Scientist: The target is a glutaredoxin family protein from Actinomycetes: MPAALPRIVLVGKPGCHLCEAARATVARVAADTGEEWVEHSILDDQQLHERYWERIPVLLVDGVQVDYWHVDEQRMRAALARGRRL

The starting nanobody, numbered sequentially along its chain, is: QVQLQESGGGLVQAGDSLRLSCAASGRTSSINAMGWFRQAPGKEREFVAGIYATVGITHYADFVKGRFTISRDNVKNTVYLQMNSLKPEDTAVYYCAALASYEENGVLVLPVYWGQGTQVTVSS

The predicted pose of the binder on its target:
């Protein structure tokens, strides 16, 4: 299959305990489903900071916000099951 | 509904640069991501580069990394593909694509829209 945009995006920051827990869940589900994921820090992007600073960590799947603060594994898997790829 | 219009294709020589544009219209607030694909004669369409609208994250296929740059116009739903150091193997029809999301009858749907394509030809 041709490569496409990573479907899973986690927005967080270093030193964030909730982000550590979310990262662990995201990494496990991404590995189980064979999906790529990327992480971005609000410290490196002012627009991300303005948009998300009160809600980190934020999980997006296919550009849709799925969860914030706590990542629910079942909601993440459901989002991956319904989505389309570019 | 989203409509995509590409522009900027043409005939260039190896080593030249070219800039493609893709303007989106219609329900553009529903666009989650935009990207570029290409298809050479006799080959499958392949991903080139993409960008998420809200978070601004970019991703590139391995074969174009370092030579091409995708970007967004801050004012419009327009994405660009700056193609540098072009090679004859970059010759293809380049397609703009958009991933949208909206609710239809209470269900979230994520349709993909395609442009008509723009020809890029790189001669040696």
């Amino acid at each position: 299959m041709p490569a496409a945009l990573p479907r899973i995006v986690l927005v967080g920051k270093p030193g964030c305990h909730l982000c550590e827990a979310a990262r662990a869940t995201v990494a496990r589900v991404a590995a189980d489903t064979g999906e790529e994921w990327v992480e971005h820090s609000i410290l490196d992007d002012q627009q991300l900071h303005e948009r998300y600073w009160e809600r980190i960590p934020v999980l997006l799947v296919d550009g849709v916000q799925v969860d914030y603060w706590h990542v629910d594994e079942q909601r993440m898997r459901a989002a991956l099951a319904r989505g389309r790829r570019l | 509904q989203v409509q995509l219009q590409e522009s900027g294709g043409g005939l260039v020589q190896a080593g030249d640069s070219l800039r493609l544009s893709c303007a989106a219209s219609g329900r553009t607030s529903s666009i989650n991501a935009m990207g570029w694909f290409r298809q050479a004669p006799g080959k499958e369409r392949e991903f080139v580069a993409g960008i998420y609208a809200t978070v601004g994250i970019t991703h590139y296929a391995d074969f174009v990394k370092g030579r091409f740059t995708i970007s967004r116009d801050n004012v419009k739903n327009t994405v660009y593909l700056q193609m540098n150091s072009l090679k004859p193997e970059d010759t293809a029809v380049y397609y703009c694509a958009a991933l949208a999301s909206y609710e239809e009858n209470g269900v979230l749907v994520l349709p993909v829209y395609w442009g008509q394509g723009t020809q890029v030809t790189v001669s040696s």

Colleague: Every structure and outcome here is computed, and none of these binders has been made or measured.

Scientist: The first candidate carries Y52L and S101N. Binder Tyr52, in CDR2, lies against target Leu5, Val9, Asp62 and Gly63 and hydrogen-bonds to the Pro6 backbone. Ser101, in CDR3, grazes target Val64. What happens?

Colleague: It comes out far behind in the prediction, so the starting design remains the reference. No reliable pose emerges. Leucine lacks tyrosine's ring and hydroxyl, which may matter, though either mutation could be responsible.

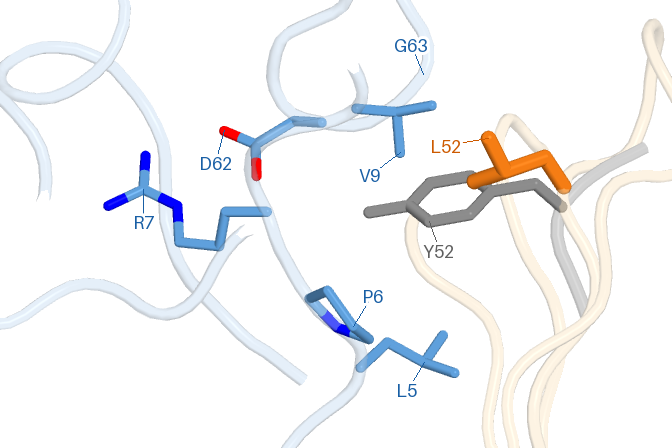
Y52L is shown near target Leu5, Pro6 and Val9, with the old side chain gray, the new one orange and target residues blue. Throughout, dashed lines are the polar contacts of just the one model drawn; the text goes by what most predictions agree on, which may be fewer bonds.

Scientist: What about V55I and L110F? In CDR2, Val55 meets target Leu48, Tyr52 and Leu60, while Leu110 in CDR3 touches target Arg82.

Colleague: This is a better predicted binder and becomes the reference. Ile55 keeps the same hydrophobic partners. Phe110 spreads across target Asp62, Val64, Arg82, Gly83 and Arg84, while binder Leu108 leaves Val64. A broad ring plausibly suits those arginine side chains, but the two contributions cannot be separated.

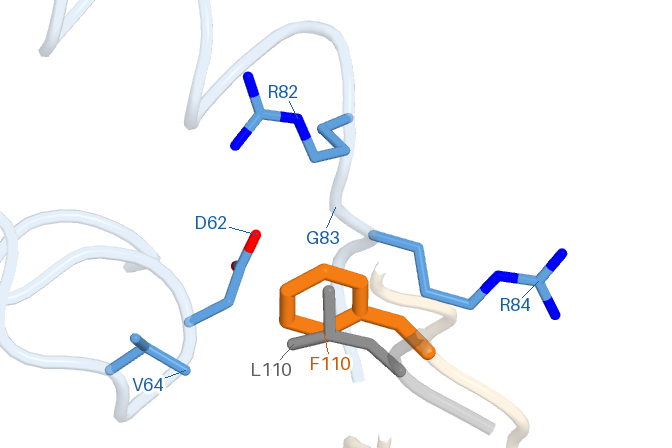
L110F is shown with target Asp62, Val64, Arg82, Gly83 and Arg84.

Scientist: And A33V with T54I? Ala33 in CDR1 brushes target Leu5 and Leu86, and Thr54 in CDR2 rests on target Arg51.

Colleague: The pair is computed to be unfavorable. Val33 sits more closely against both leucines and Ile54 keeps Arg51, but binder Tyr52 loses target Asp62. The added bulk may disturb neighboring packing.

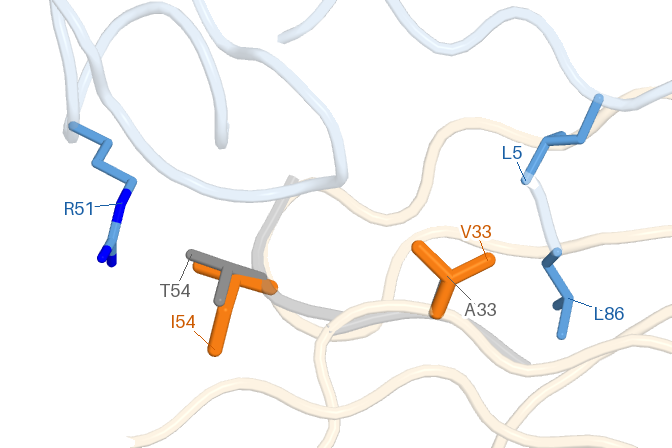
A33V and T54I appear with target Leu5, Arg51 and Leu86.

Scientist: How about A33G and I55A, at that light CDR1 contact and the residue facing target Leu48, Tyr52 and Leu60?

Colleague: By the model, this candidate is much less likely to bind, and its placement is uncertain. Alanine probably leaves the hydrophobic patch underfilled, and glycine may loosen CDR1.

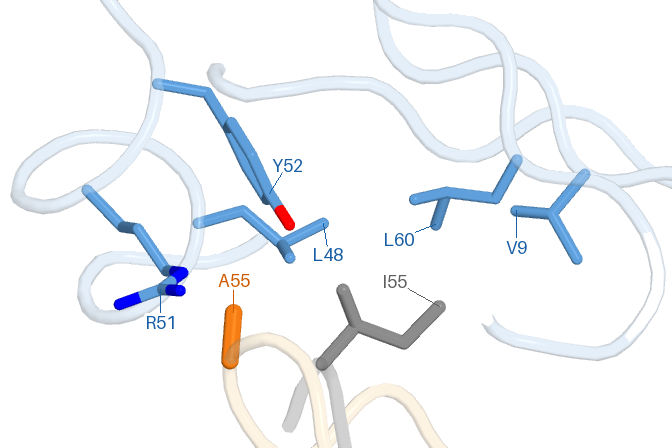
I55A is shown among target Leu48, Tyr52 and Leu60.

Scientist: Suppose the mutation at that patch is I55L, together with A97G in CDR3, where alanine skims target Leu86?

Colleague: It falls far behind the reference in the prediction. Gly97 still skims Leu86, but Leu55 misses target Leu60, and binder Tyr52 loses target Asp62 and Gly63. Valine and isoleucine both reach Leu60, so branching near the backbone may fit best, although the glycine could also contribute.

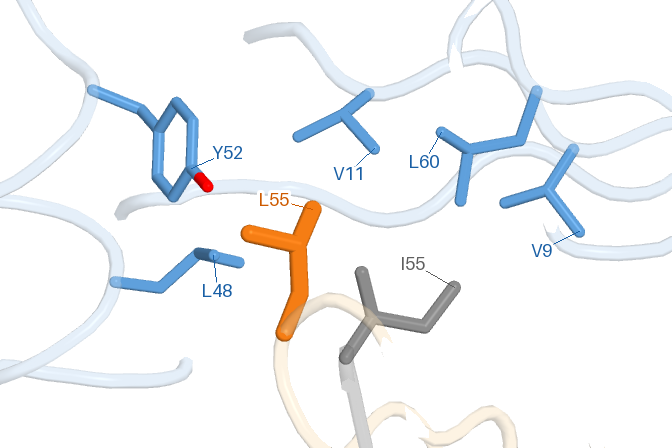
I55L appears beside target Leu48, Tyr52 and Leu60.

Scientist: What do Y52F and S101A do? The binder's tyrosine bonds to the target Pro6 backbone, and its serine just reaches target Val64.

Colleague: They give a much poorer predicted binder. Phe52 retains target Leu5, Val9 and Gly63 but loses Asp62 and the hydrogen bond. Ala101 has no lasting contact, and binder Ile55 loses target Leu48, though binder Val112 gains target Leu86. This suggests that the hydroxyl matters, without isolating it.

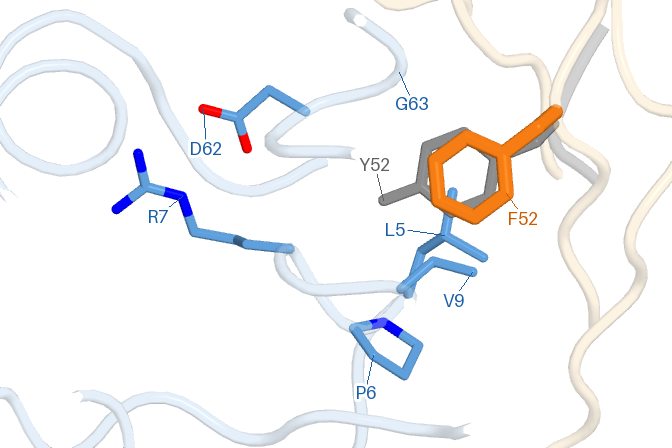
Y52F is shown with target Leu5, Pro6, Val9, Asp62 and Gly63.

Scientist: Consider T54Q and L99R. Binder Thr54 touches target Arg51, and Leu99 in CDR3 lies against target Asp62, Arg84 and Leu86.

Colleague: That is computed to be strongly unfavorable, with no dependable pose. Arginine might pair with Asp62, but it also brings positive charge near Arg84 and replaces a hydrophobic partner for Leu86. That is a plausible cost, with the glutamine's share unknown.

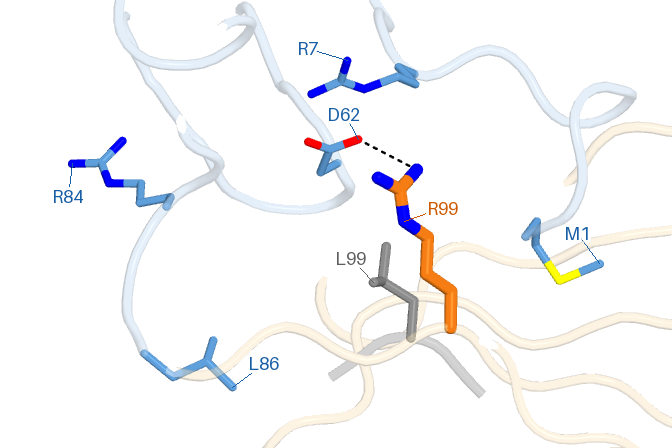
L99R appears near target Asp62, Arg84 and Leu86.

Scientist: And Y52Q with S101W, again replacing the tyrosine bonded to target Pro6 and the serine beside target Val64?

Colleague: The prediction puts it far behind, and no convincing complex forms. Glutamine can donate a hydrogen bond but probably cannot replace the ring's packing, while tryptophan may crowd its surroundings.

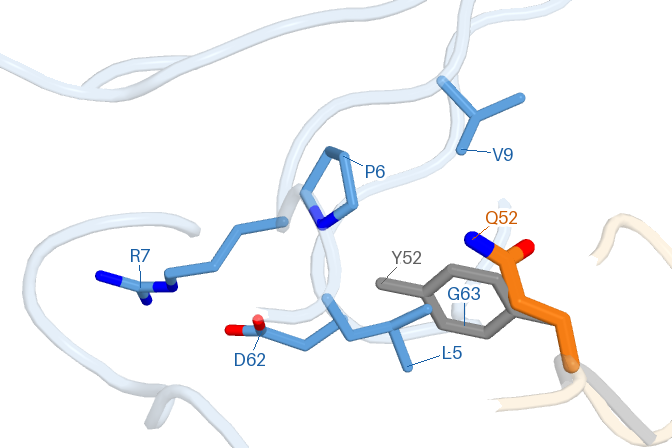
Y52Q is laid onto the earlier design's pose, near target Leu5, Pro6 and Val9.

Scientist: What of A53V in CDR2 and E103Y in CDR3? Neither original residue consistently touches the target.

Colleague: The candidate is about level in the prediction, so the reference stays. Neither replacement makes a steady contact either, which probably explains why.

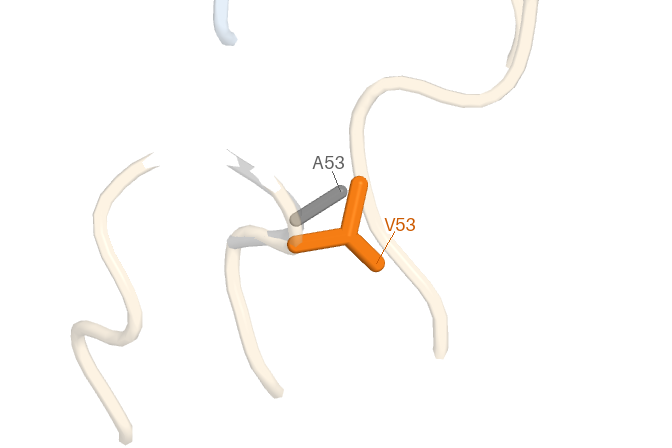
A53V is shown with no target residue close enough to draw.

Scientist: How do P111E and V112N fare in CDR3? Pro111 has no stable target contact, and Val112 leans on target Arg84.

Colleague: They come out ahead in the prediction and join V55I and L110F in the reference. Asn112 keeps Arg84 and hydrogen-bonds to the target Arg85 backbone, Glu111 lightly touches Arg84, and binder Leu108 regains target Val64. Both a polar amide and a negative charge plausibly suit this arginine-rich tail.

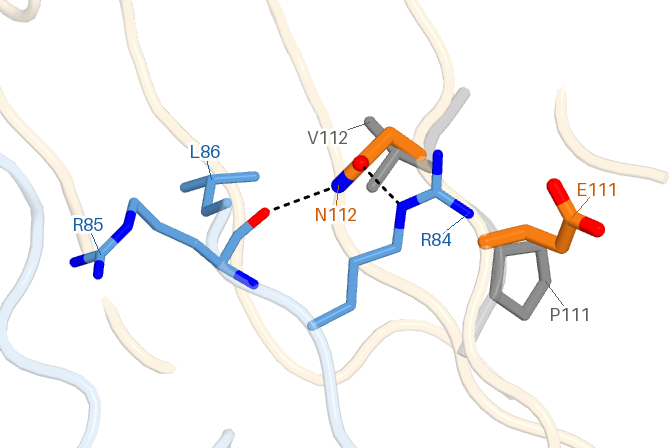
V112N and P111E appear with target Arg84, Arg85 and Leu86.

Scientist: Then G35W and E111W? Gly35 in CDR1 grazes target Leu86, as binder Glu111 does target Arg84.

Colleague: Binding is far less likely, by the model. Trp35 contacts target Ala4 and Leu5 and bonds to the Ala3 backbone, while Trp111 meets target Arg85 and Leu86. However, the pose shifts: binder Phe37 loses Leu86, and binder Tyr52 loses target Asp62 and Gly63. The large rings seem to gain contacts at the expense of overall fit.

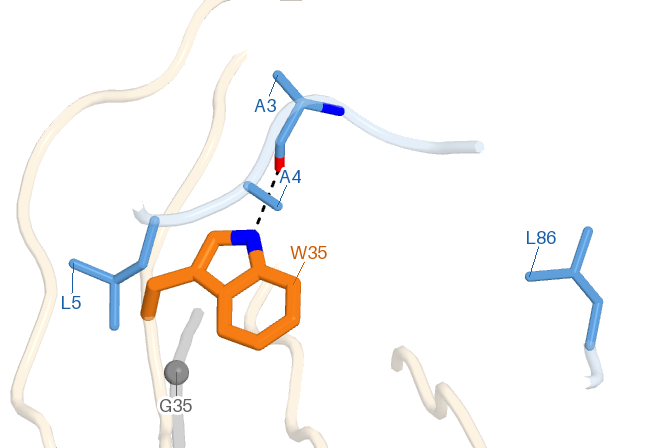
G35W is shown with target Ala3, Ala4, Leu5 and Leu86.

Scientist: What about T54A and G56N in CDR2? Thr54 now only brushes target Arg51, and Gly56 has no regular partner.

Colleague: Predicted binding is essentially unchanged, and neither mutation is kept. The Ala54 backbone hydrogen-bonds to Arg51, and Asn56 bonds to target Gln47. Such bonds may only repay the cost of displacing water.

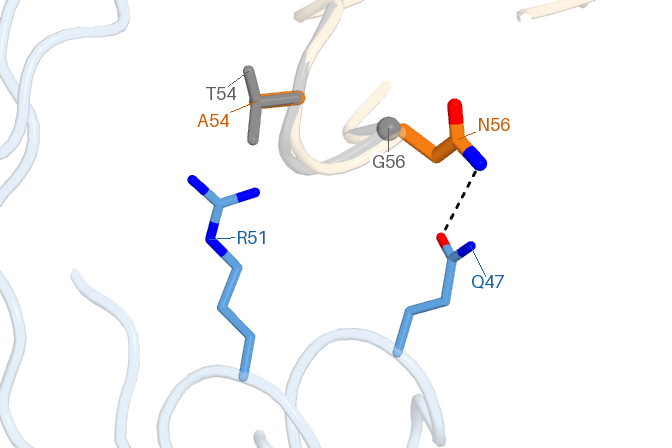
T54A and G56N appear beside target Gln47 and Arg51.

Scientist: And T54I with N112V? The threonine is close to target Arg51, and the asparagine engages target Arg84 and the Arg85 backbone.

Colleague: This is a far poorer predicted binder. Ile54 hardly meets Arg51, and Val112 bonds backbone to backbone with Arg85 but loses Arg84. Binder Glu104 gains a salt bridge to Arg85, yet binder Phe37 and Leu99 both lose target Leu86, and Phe110 loses target Gly83. The tail may sit less well, though either mutation could be the cause.

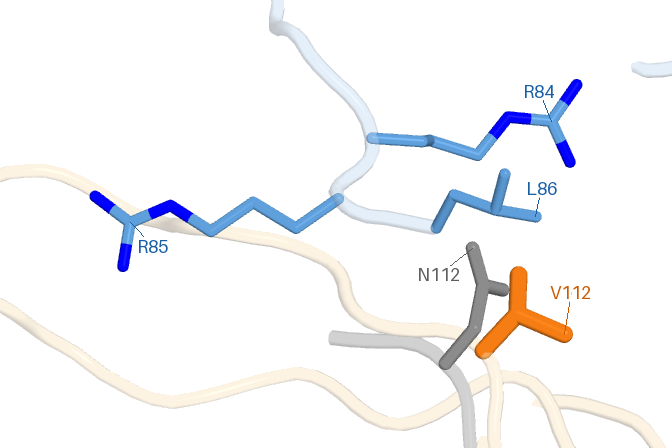
N112V is shown with target Arg84, Arg85 and Leu86.

Scientist: Take G35L and Y52H. The glycine skims target Leu86, and the tyrosine spans target Leu5, Pro6, Val9, Asp62 and Gly63.

Colleague: Together they are computed to be highly unfavorable. Leu35 rests on Leu86, but His52 keeps only Leu5 and Val9, and binder Asn112 trades target Arg84 for Leu86. Histidine may be too short to reproduce tyrosine's hydrogen bond.

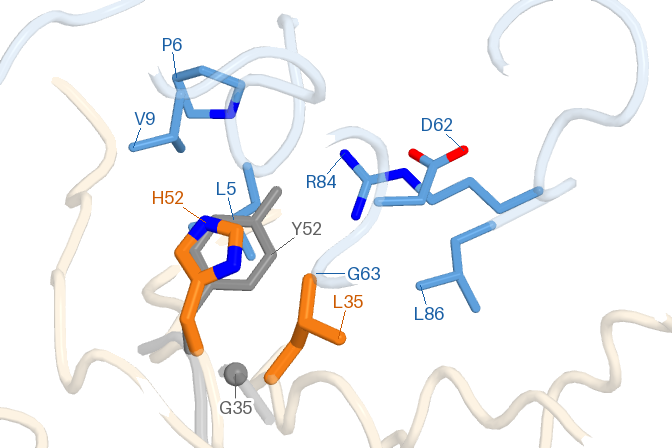
Y52H and G35L appear with target Leu5, Pro6, Val9 and Leu86.

Scientist: What happens with A53V and T54L, where alanine has no steady partner and threonine just reaches target Arg51?

Colleague: The model finds little difference, so the reference stands. Val53 still lacks a partner, and Leu54 lies against Arg51. Position 54 apparently tolerates different sizes, so any penalty from isoleucine would more likely reflect shape.

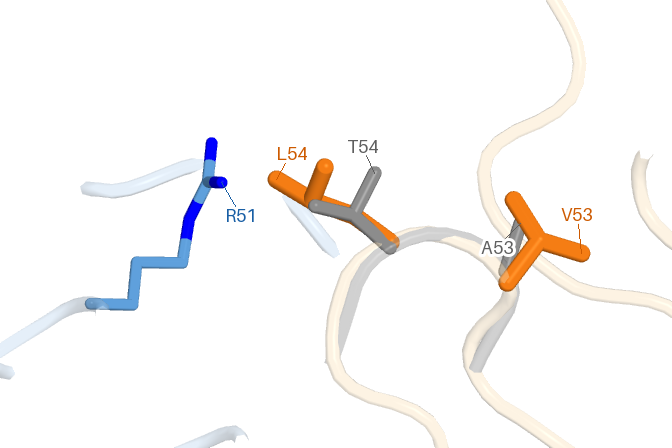
T54L and A53V are shown with target Arg51.

Scientist: And A33I with A53V? Binder Ala33 lightly touches target Leu5 and Leu86, while Ala53 makes no lasting contact.

Colleague: It roughly ties in the prediction and is not adopted. Val53 again adds no contact. Ile33 meets target Leu5, Asp62 and Gly63, while binder Tyr52 loses the latter two and binder His59 loses Leu5. The contacts seem simply to change hands.

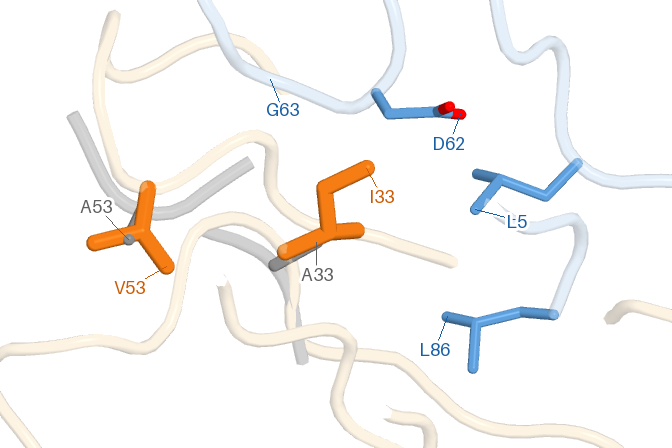
A33I and A53V appear with target Leu5, Asp62, Gly63 and Leu86.

Scientist: Which design is best overall?

Colleague: The one carrying V55I, L110F, P111E and V112N is a far better predicted binder than the start, with a confidently modelled interface: QVQLQESGGGLVQAGDSLRLSCAASGRTSSINAMGWFRQAPGKEREFVAGIYATIGITHYADFVKGRFTISRDNVKNTVYLQMNSLKPEDTAVYYCAALASYEENGVLVFENYWGQGTQVTVSS

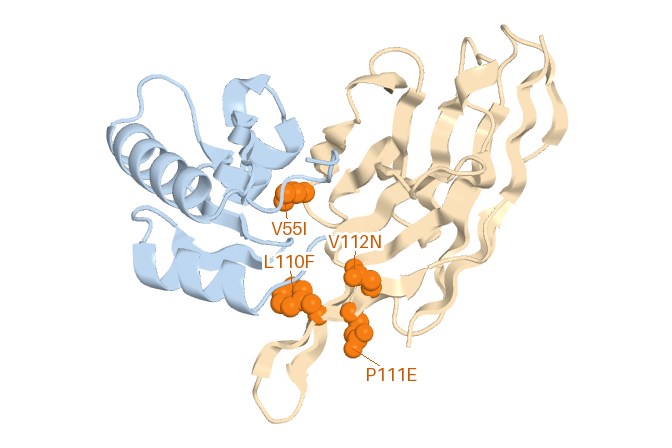
The final complex has the target pale blue, the binder pale orange and the side chains that differ from the start as orange spheres.

Scientist: So what does this target want from a binder?

Colleague: In CDR2, the predictions favor tyrosine at 52, packing against target Leu5 and Val9 while bonding to the Pro6 backbone, and isoleucine at 55, fitting target Leu48, Tyr52 and Leu60. They favor hydrophobic cover for both ends of the target, with binder Phe47 and His59 near Leu5, and binder Phe37 and Leu99 on Leu86. Along the arginine-rich tail, the preferred CDR3 has an aromatic ring at 110, an acidic residue at 111 and a hydrogen-bonding amide at 112.

Because the mutations come in pairs, these individual preferences are inferences. Binder positions 53, 56 and 103 show no predicted gain. The predictions argue against replacing binder Tyr52, shrinking or rebranching residue 55, and placing arginine at 99, isoleucine at 54 or bulky side chains at 35.